# Mutating a minibinder against a starvation-inducible DNA-binding protein

The target was the starvation-inducible DNA-binding protein from Brevibacteriaceae.

Target sequence: MTSATLAAQKETVATVAQLMNPMVAELSALSLVGKQAHWHVRGAAFLPVHEYLDTLVDDVREWADTVAERVIALGAPTDGRPAIASTAAASSYPEGYQTVEKTLDLIIDALDKIIALGREAQPALGEADPMSEDVMIEILRGLDKHRWFFDAQRG

Starting binder, 85 residues: MSEAERRAARIARLKPLFRAVQRISYPLKEQLDAAEMELMANPGGENAPEIEELIEELRVQIRPHKAIKKVLRRQLEAEFAAARQ

Predicted starting complex, target first:
């Protein structure tokens, strides 16, 4: 019992870290992409998009910290280095000015990638650690609301 | 019974309780999100006051589950921290 219980706990920690650490990279990358978009959006309706991108950046920075702290609290390391964030699916974003319409498309595409990753991880998180699943669900709810807001700007 | 065995038994009891609270609270949170988005889409709509009332009712229903999860989370985190030592 004692050996099997310790092995199960180590397996739980390893599983949570494997499933949650990619979210740290994706949310960190999105925070940088969000600022890039914020600086370069141009067009007639740019102001609401320009301002709301900072709301997105603030939230994804907080969520990256929440995910990272959960992994640390369980006793596993995470990786927040810029080199790791640069490998994230959400890290792709064109240089230079972008129209409002293109900015919205690009940000929604990035959000969709992160949402898909989190939803794919969620069932295994629930089996391994319901507290880590709870963190993921709260972040997914927030990402869904941001996606809705940007989509509504498209008209 | 060893301390490790007692700890394992506490963890085994606490996880299902946390899951049980989640099963109750998640459908409520889904309803809350839908109501909030409906209100944001049509803030001046005829049903806005009814939607605002539903939002408040859902928040009241969710609040005790949030409090229970906080207690259970604290207990589980303490057990995992002790197991690492």
């Amino acid at each position: 019992m004692t050996s099997a219980t310790l092995a199960a706990q180590k397996e739980t920690v390893a599983t949570v870290a494997q499933l949650m650490n990619p979210m740290v990279a994706e949310l960190s990358a999105l925070s940088l992409v969000g600022k890039q978009a914020h600086w370069h959006v141009r067009g007639a309706a740019f102001l609401p998009v320009h301002e709301y991108l900072d709301t997105l950046v603030d939230d994804v920075r907080e969520w990256a910290d929440t995910v990272a702290e959960r992994v640390i609290a369980l006793g596993a390391p995470t990786d927040g280095r810029p080199a790791i964030a640069s490998t994230a699916a959400a890290s792709s974003y064109p240089e230079g000015y972008q129209t409002v319409e293109k900015t919205l498309d690009l940000i929604i595409d990035a959000l969709d990638k992160i949402i898909a990753l989190g939803r794919e991880a969620q069932p295994a998180l629930g089996e391994a650690d319901p507290m880590s699943e709870d963190v993921m669900i709260e972040i997914l709810r927030g990402l869904d609301k941001h996606r809705w807001f940007f989509d509504a700007q498209r008209g | 019974m060893s301390e490790a065995e007692r700890r394992a038994a506490r963890i085994a009891r606490l996880k299902p309780l946390f899951r049980a609270v989640q099963r109750i609270s998640y459908p409520l949170k889904e309803q809350l999100d839908a109501a909030e988005m409906e209100l944001m889409a049509n803030p001046g709509g005829e049903n806005a006051p009814e939607i605002e009332e539903l939002i408040e009712e859902l928040r009241v229903q969710i609040r005790p589950h949030k409090a229970i999860k906080k207690v259970l989370r604290r207990q589980l985190e303490a057990e995992f921290a002790a197991a690492r030592q």

All structures and binding outcomes here are computed predictions, and none has been checked by experiment.

## Lys15 to Trp, Arg19 to Asn and Gln22 to Phe

Per the model, Lys15 to Trp, Arg19 to Asn and Gln22 to Phe together probably lowered affinity sharply relative to the starting design, which remained the reference. The original residues, all on the binder's first helix, had hydrogen bonded to the target's backbone: Lys15 at Ala128, Arg19 at Gly126 and Glu127, and Gln22 at Pro130. Losing those long polar side chains may have freed this part of the helix, but the variant could not be placed reliably enough to tell.

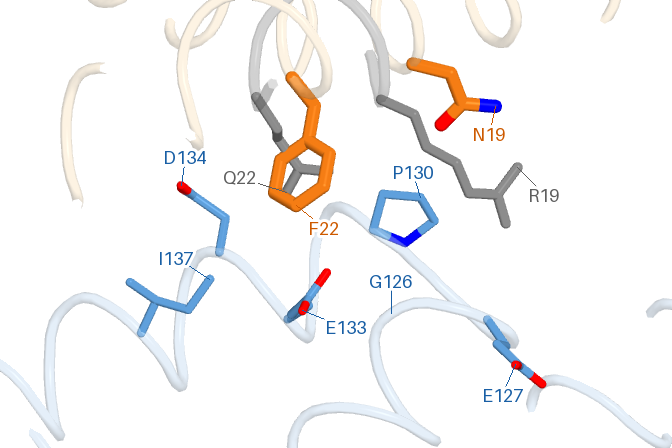
Gln22 to Phe and Arg19 to Asn near the target's Gly126, Glu127 and Pro130, with old side chains in gray, new ones in orange and target residues in blue. Here and below, any dashes link polar atoms that lie close in one sampled model; the text follows the consensus of the predictions, so the two can differ.

## Phe18 to Ser, Asp33 to Leu and Arg84 to Lys

Versus the reference, the variant with Phe18 to Ser, Asp33 to Leu and Arg84 to Lys was predicted to bind far worse. Phe18 had rested against the target's Pro130, Met131 and Asp134, while Asp33 formed salt bridges with its Arg141 and Lys145. Arg84, ending the binder's second helix, had hydrogen bonded to the target's backbone at Ala73 and Leu74. With widely separated contacts disturbed at once and no trustworthy pose, no single mutation could be blamed.

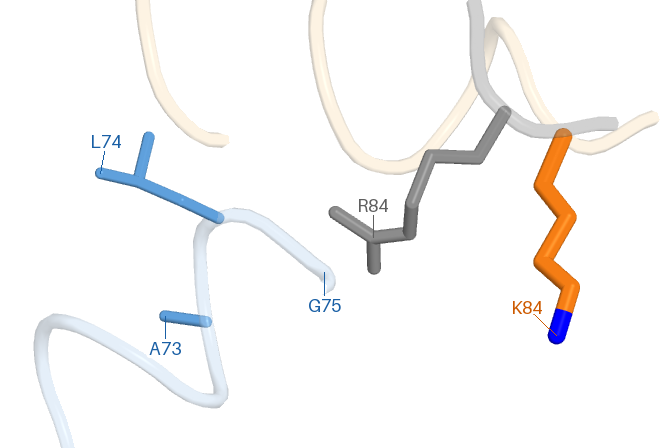
Arg84 to Lys, overlaid on the reference pose, beside the target's Ala73, Leu74 and Gly75.

## Ala4 to Asp, Arg73 to Met and Phe80 to Tyr

On this prediction, Ala4 to Asp, Arg73 to Met and Phe80 to Tyr would together make binding stronger. Near the binder's N-terminus, Asp4 hydrogen bonded to the target's Thr2, which alanine had only grazed. On the second helix, Met73 kept arginine's contact with the target's Met131, and Tyr80 kept phenylalanine's with Gln9 and Leu74. The new hydrogen bond or an uncharged neighbor for Met131 could have helped, though their effects were not separated. All three mutations went into the new reference.

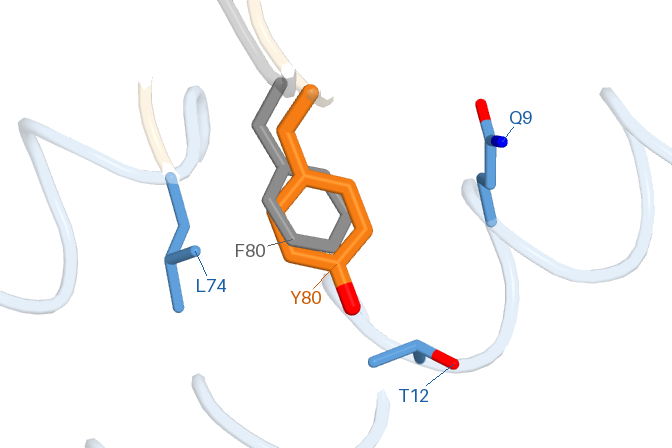
Phe80 to Tyr beside the target's Gln9, Thr12 and Leu74.

## Lys15 to Met

Introduced into the binder, Lys15 to Met left the predicted affinity about the same. Methionine still lay against the target's Pro130 but could not replace lysine's hydrogen bond to the Ala128 backbone. That bond appeared dispensable, or was offset by small changes elsewhere. The reference kept lysine.

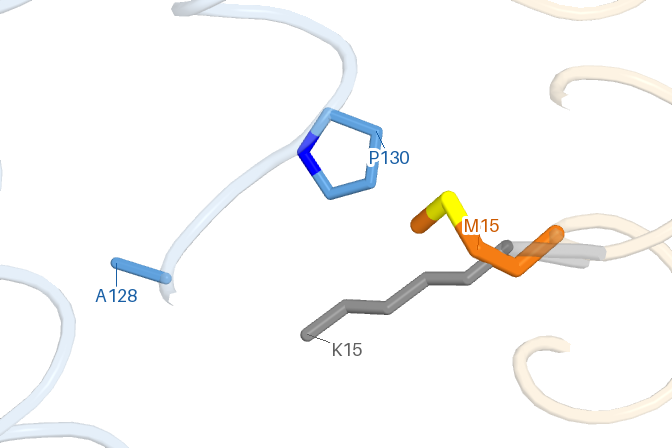
Lys15 to Met next to the target's Ala128 and Pro130.

## Asp33 to Glu

The Asp33 to Glu variant seemed, in the model, to bind less strongly than the reference. Aspartate had paired with both Arg141 and Lys145 on the target, whereas glutamate engaged only Arg141. The charge was unchanged, so the extra methylene probably carried the carboxylate away from the spot where it could serve both partners. Aspartate stayed.

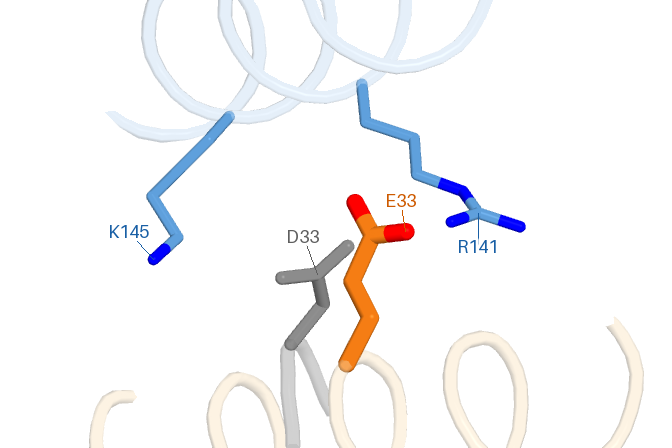
Asp33 to Glu with the target's Arg141 and Lys145.

## Gln22 to Arg, Ala83 to Gln and Arg84 to Gly

Per the model, combining Gln22 to Arg, Ala83 to Gln and Arg84 to Gly probably cut affinity heavily. Arg22 traded hydrogen bonds with the target's Pro130 backbone and Asp134 for a salt bridge with Glu133, while the binder's Arg19 lost its own bridge to that glutamate. Gln83 reached the target's Gln9, and Gly84 made no lasting contact. The two arginines may have competed, and glycine may have frayed the helix end. None of these mutations was kept.

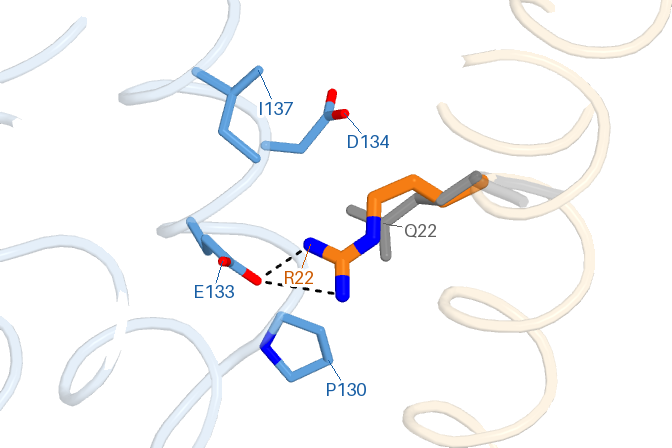
Gln22 to Arg among the target's Pro130, Glu133, Asp134 and Ile137.

## Lys69 to Ile

Compared with the reference, Lys69 to Ile was predicted to bind worse. From the second helix, lysine had lain against the target's Asp134 and formed a salt bridge with it. Isoleucine, shorter and uncharged, scarcely reached that residue. The lost charge pairing was the likeliest explanation, and lysine was retained.

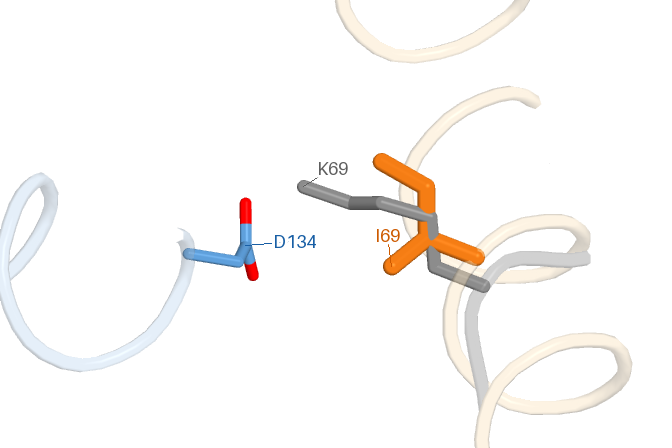
Lys69 to Ile opposite the target's Asp134.

## Leu76 to Asn

On this prediction, Leu76 to Asn would make binding much stronger. Leucine, on the second helix, had simply leaned on the target's Met131. Asparagine preserved that contact and added a hydrogen bond to the target's Arg70, while the binder's Tyr80 gained contact with Val13. A small amide seemed to suit this border between a nonpolar side chain and a charged one. The variant became the reference.

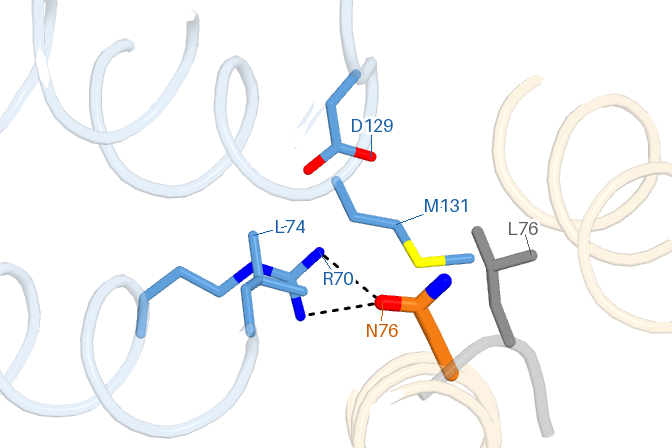
Leu76 to Asn surrounded by the target's Arg70, Leu74, Asp129 and Met131.

## Arg19 to Asn, Lys69 to Phe and Tyr80 to Phe

Introduced together, Arg19 to Asn, Lys69 to Phe and Tyr80 to Phe badly compromised the predicted affinity. The binder shifted, and Asn19 lost arginine's hold on the target's Gly126 and Pro130. Phe69 touched the target's Asp134 but could not form a salt bridge, while Phe80 kept tyrosine's neighbors. The lost polar contacts were plausible causes, consistent with the earlier result at position 69. The reference stood.

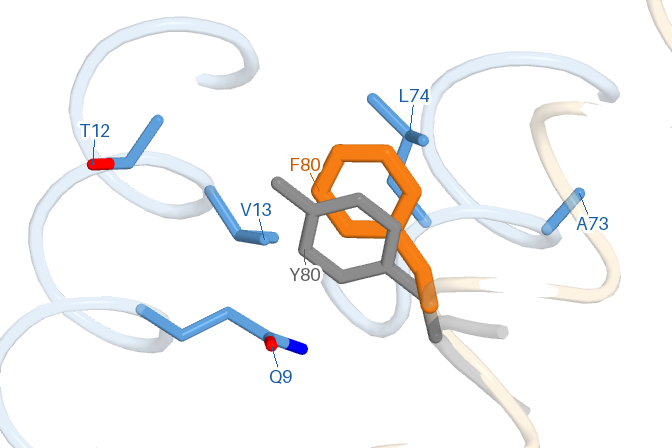
Tyr80 to Phe near the target's Gln9, Val13 and Leu74.

## Leu72 to Asp

The Leu72 to Asp variant appeared, by prediction, to bind far less strongly than the reference. Leucine had only brushed the target's Met131, and the variant had no dependable pose, so the contacts did not explain the drop. Aspartate may have put a charge in a sheltered spot or destabilized the binder's second helix. It was discarded.

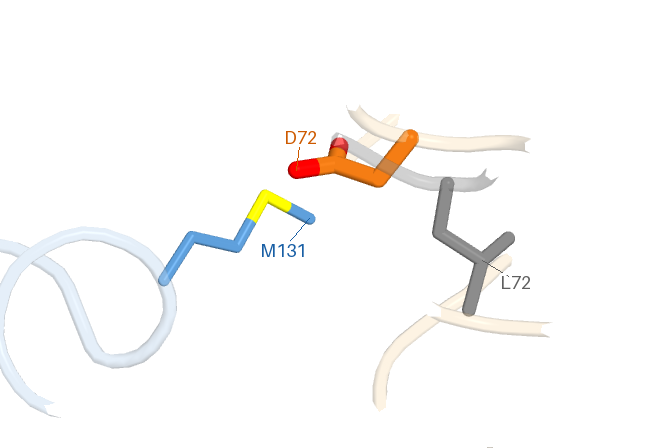
Leu72 to Asp, overlaid on the reference pose, near the target's Met131.

## Met37 to Leu

Per the model, Met37 to Leu probably did little to affinity. Late in the first helix, methionine had touched the target's Lys145 and Trp148, and leucine kept only the tryptophan. Either nonpolar side chain seemed able to cover the indole ring. Methionine remained in the reference.

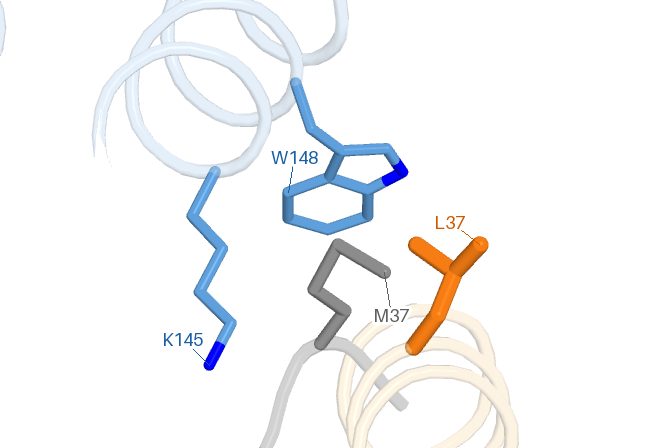
Met37 to Leu beside the target's Lys145 and Trp148.

## Arg19 to Asp, Lys29 to Arg and Tyr80 to Ser

Against the reference, the variant with Arg19 to Asp, Lys29 to Arg and Tyr80 to Ser was expected to bind much worse. Its placement was too uncertain to read new contacts. Asp19 reversed the charge near the target's acidic Glu127 and Glu133, and Ser80 removed the ring that had covered its Gln9, Val13 and Leu74. Lys29 had paired with the target's Glu138 close to Arg141, where a bulkier cation might fit poorly. Any of these could have contributed, and none was carried forward.

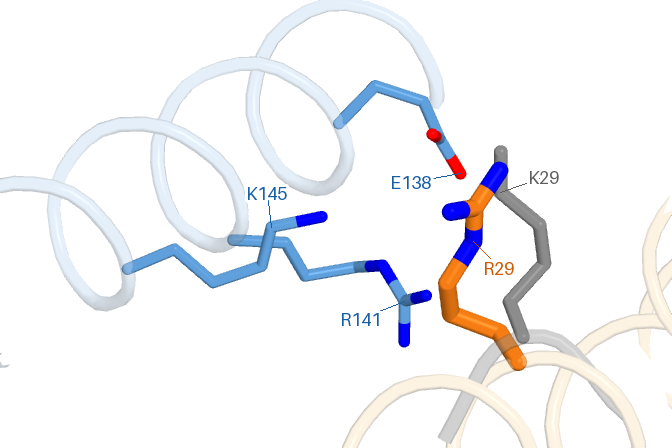
Lys29 to Arg, overlaid on the reference pose, with the target's Glu138, Arg141 and Lys145.

## Glu77 to Tyr

On this prediction, Glu77 to Tyr would make binding far weaker. Glutamate, on the second helix, had formed a salt bridge with the target's Arg70 and touched Ala73. Tyrosine kept only the alanine contact, and the binder shifted, with its Lys29 leaving the target's Arg141 and its Tyr80 leaving Val13. The salt bridge may have helped set the whole pose, although the ring's bulk could also have displaced it. Glutamate stayed.

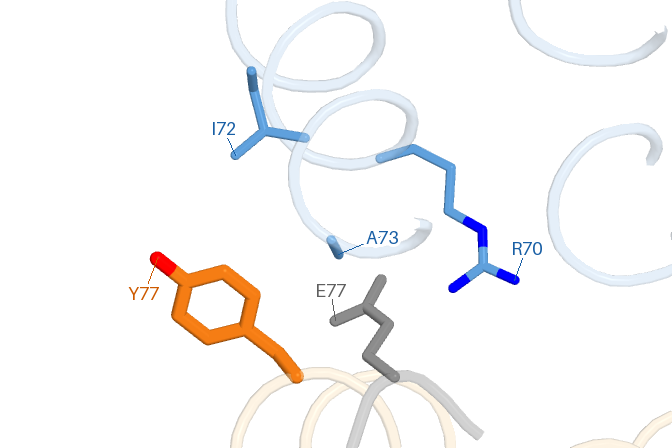
Glu77 to Tyr facing the target's Arg70, Ile72 and Ala73.

## Ile11 to Val, Arg19 to Gln and Met73 to Tyr

Placed in the binder together, Ile11 to Val, Arg19 to Gln and Met73 to Tyr reduced the computed affinity. In a shifted pose, Val11 met the target's Pro130, while Gln19 held no consistent contact. Tyr73 kept the target's Met131, gave up Arg70, reached Val135 and hydrogen bonded to Asp134. Farther along, the binder's Met40 and Ala41 came away from the target's Trp148. The local gains apparently did not repay the losses, and the reference was unchanged.

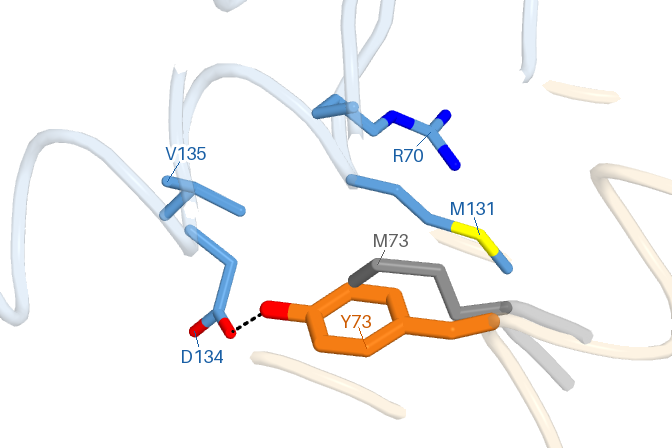
Met73 to Tyr among the target's Arg70, Met131, Asp134 and Val135.

## Phe18 to Met

The Phe18 to Met variant seemed to bind about as strongly as the reference in the model. Phenylalanine had spanned the target's Pro130, Met131 and Asp134, while methionine touched only Met131. This suggested that nonpolar contact with Met131 mattered more than having a ring. The reference kept phenylalanine.

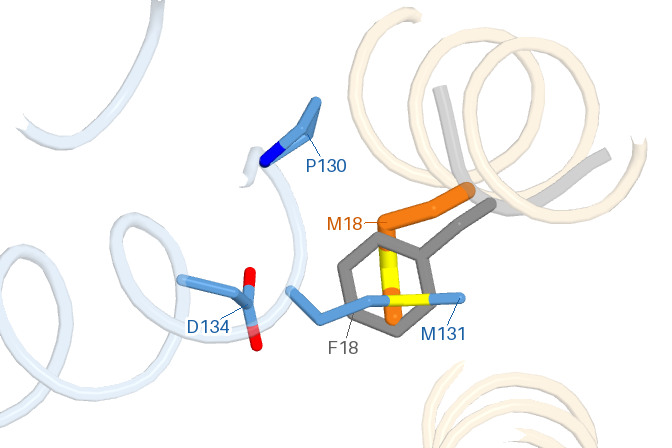
Phe18 to Met against the target's Pro130, Met131 and Asp134.

## Ser2 to Tyr, Met37 to Val and Met73 to Glu

Per the model, Ser2 to Tyr, Met37 to Val and Met73 to Glu probably lowered affinity by a wide margin. Tyr2 lost serine's hydrogen bond to the target's Thr2, while Val37 retained contact with its Lys145 and Trp148. Glu73 abandoned the target's Arg70 and Met131. An acid may have been ill suited beside Met131 and the nearby Asp134, but it was not tested alone. The variant was set aside.

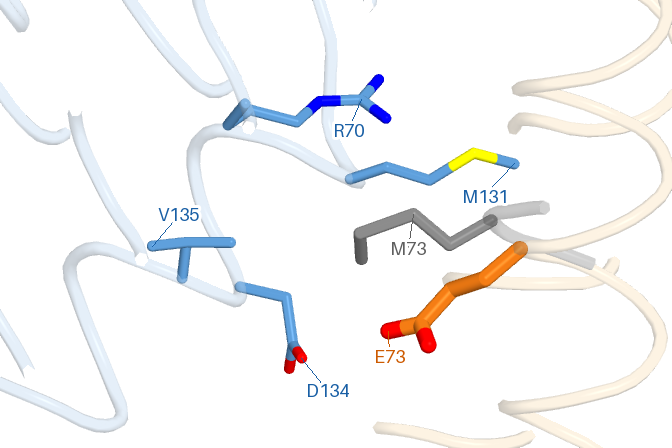
Met73 to Glu near the target's Arg70, Met131, Asp134 and Val135.

## Glu5 to Asp

Versus the reference, Glu5 to Asp was predicted to bind about equally well. Glutamate had skimmed the target's Met1 and Thr2, and aspartate instead hydrogen bonded to its Thr5. A bond between two probably mobile chain ends may be worth little. The mutation was not adopted.

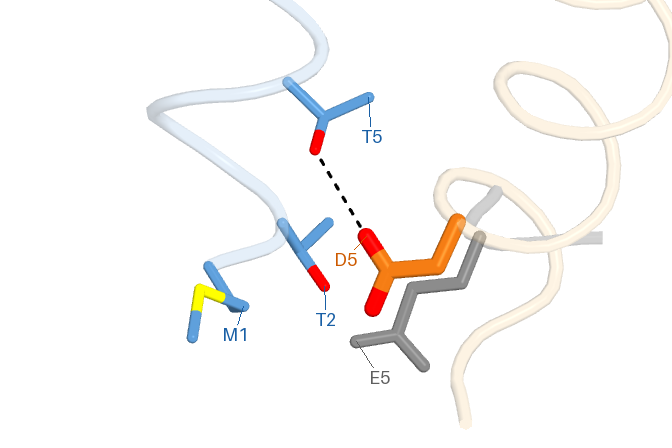
Glu5 to Asp by the target's Met1, Thr2 and Thr5.

## Arg84 to Leu

On this prediction, Arg84 to Leu would make binding essentially no different. Arginine had hydrogen bonded to the target's backbone at Ala73 and Leu74 and rested on Gly75, whereas leucine only grazed Gly75. Those bonds, at the exposed tip of the binder, perhaps offered little over bonds to water. Arginine was left in place.

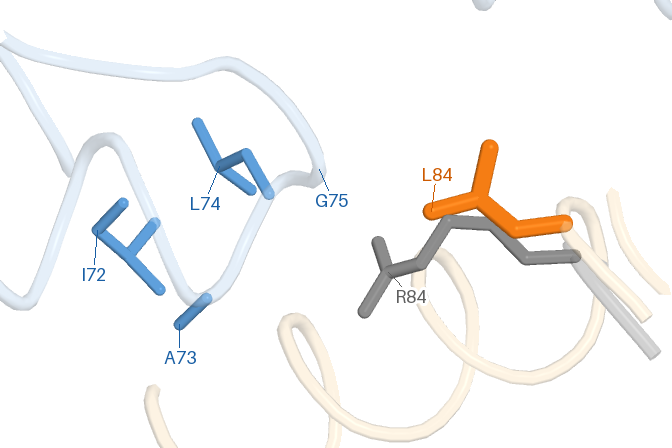
Arg84 to Leu alongside the target's Ala73, Leu74 and Gly75.

## Gln22 to Met

Introduced into the binder, Gln22 to Met improved the predicted affinity. Glutamine had hydrogen bonded to the target's Asp134, while methionine lay across Pro130, Glu133 and Asp134. A flexible, uncharged chain could cover the proline and the carbon stems of both acids, which apparently outweighed the lost bond. The binder's Ala8 also gained contact with the target's Leu6 and Gln9. This variant became the reference.

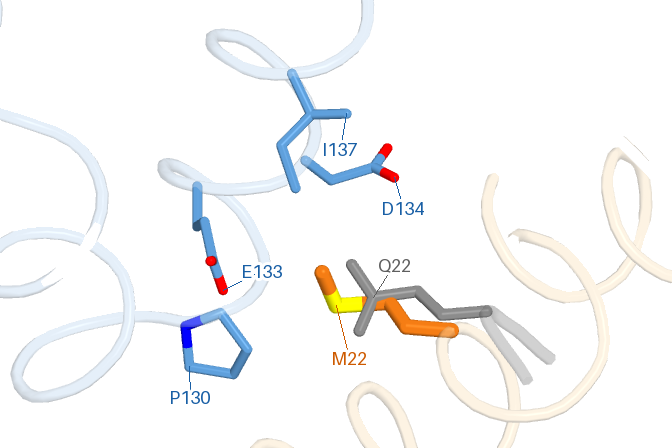
Gln22 to Met with the target's Pro130, Glu133, Asp134 and Ile137.

## What the predictions favor for this target

The best design overall carried Ala4 to Asp, Gln22 to Met, Arg73 to Met, Leu76 to Asn and Phe80 to Tyr. It was predicted to bind far better than the starting design, with a confidently modelled interface.

Final binder: MSEDERRAARIARLKPLFRAVMRISYPLKEQLDAAEMELMANPGGENAPEIEELIEELRVQIRPHKAIKKVLMRQNEAEYAAARQ

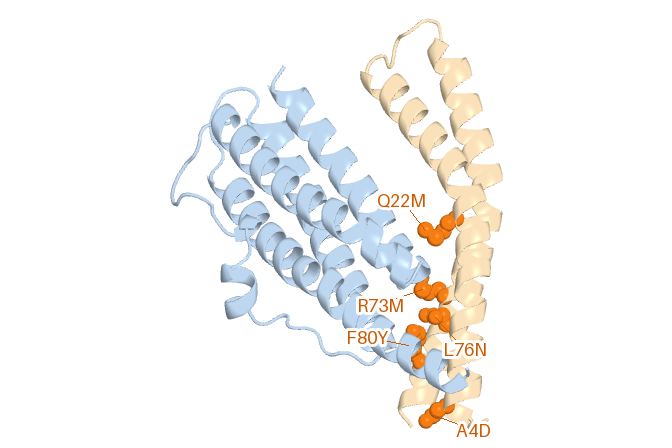
The whole final complex, with the target in pale blue, the binder in pale orange and side chains that differ from the start as orange spheres.

The predictions favor uncharged side chains over the target's Pro130 and Met131: Phe or Met at binder position 18, and Met at 22 and 73. Asn at 76 suits the edge of that patch, where it also reaches the target's Arg70. Nonpolar residues at 37 and 40 cover the target's Trp148, and an aromatic ring at 80 covers its Gln9, Val13 and Leu74.

Around those contacts, the predictions favor well-placed opposite charges. The binder's Asp33 pairs with the target's Arg141 and Lys145, its Lys69 with Asp134, and its Glu77 with Arg70. Lys29, paired with the target's Glu138, and Arg19, reaching its backbone at Gly126 and Glu127, also look worth keeping, although both were only changed alongside other mutations.

Positions 5, 15 and 84 each tolerated a substitution with little predicted effect. The changes the predictions argue against are lengthening Asp33, replacing Lys69 or Glu77 with uncharged bulk, and putting an acid at position 72 or, less certainly, at 73.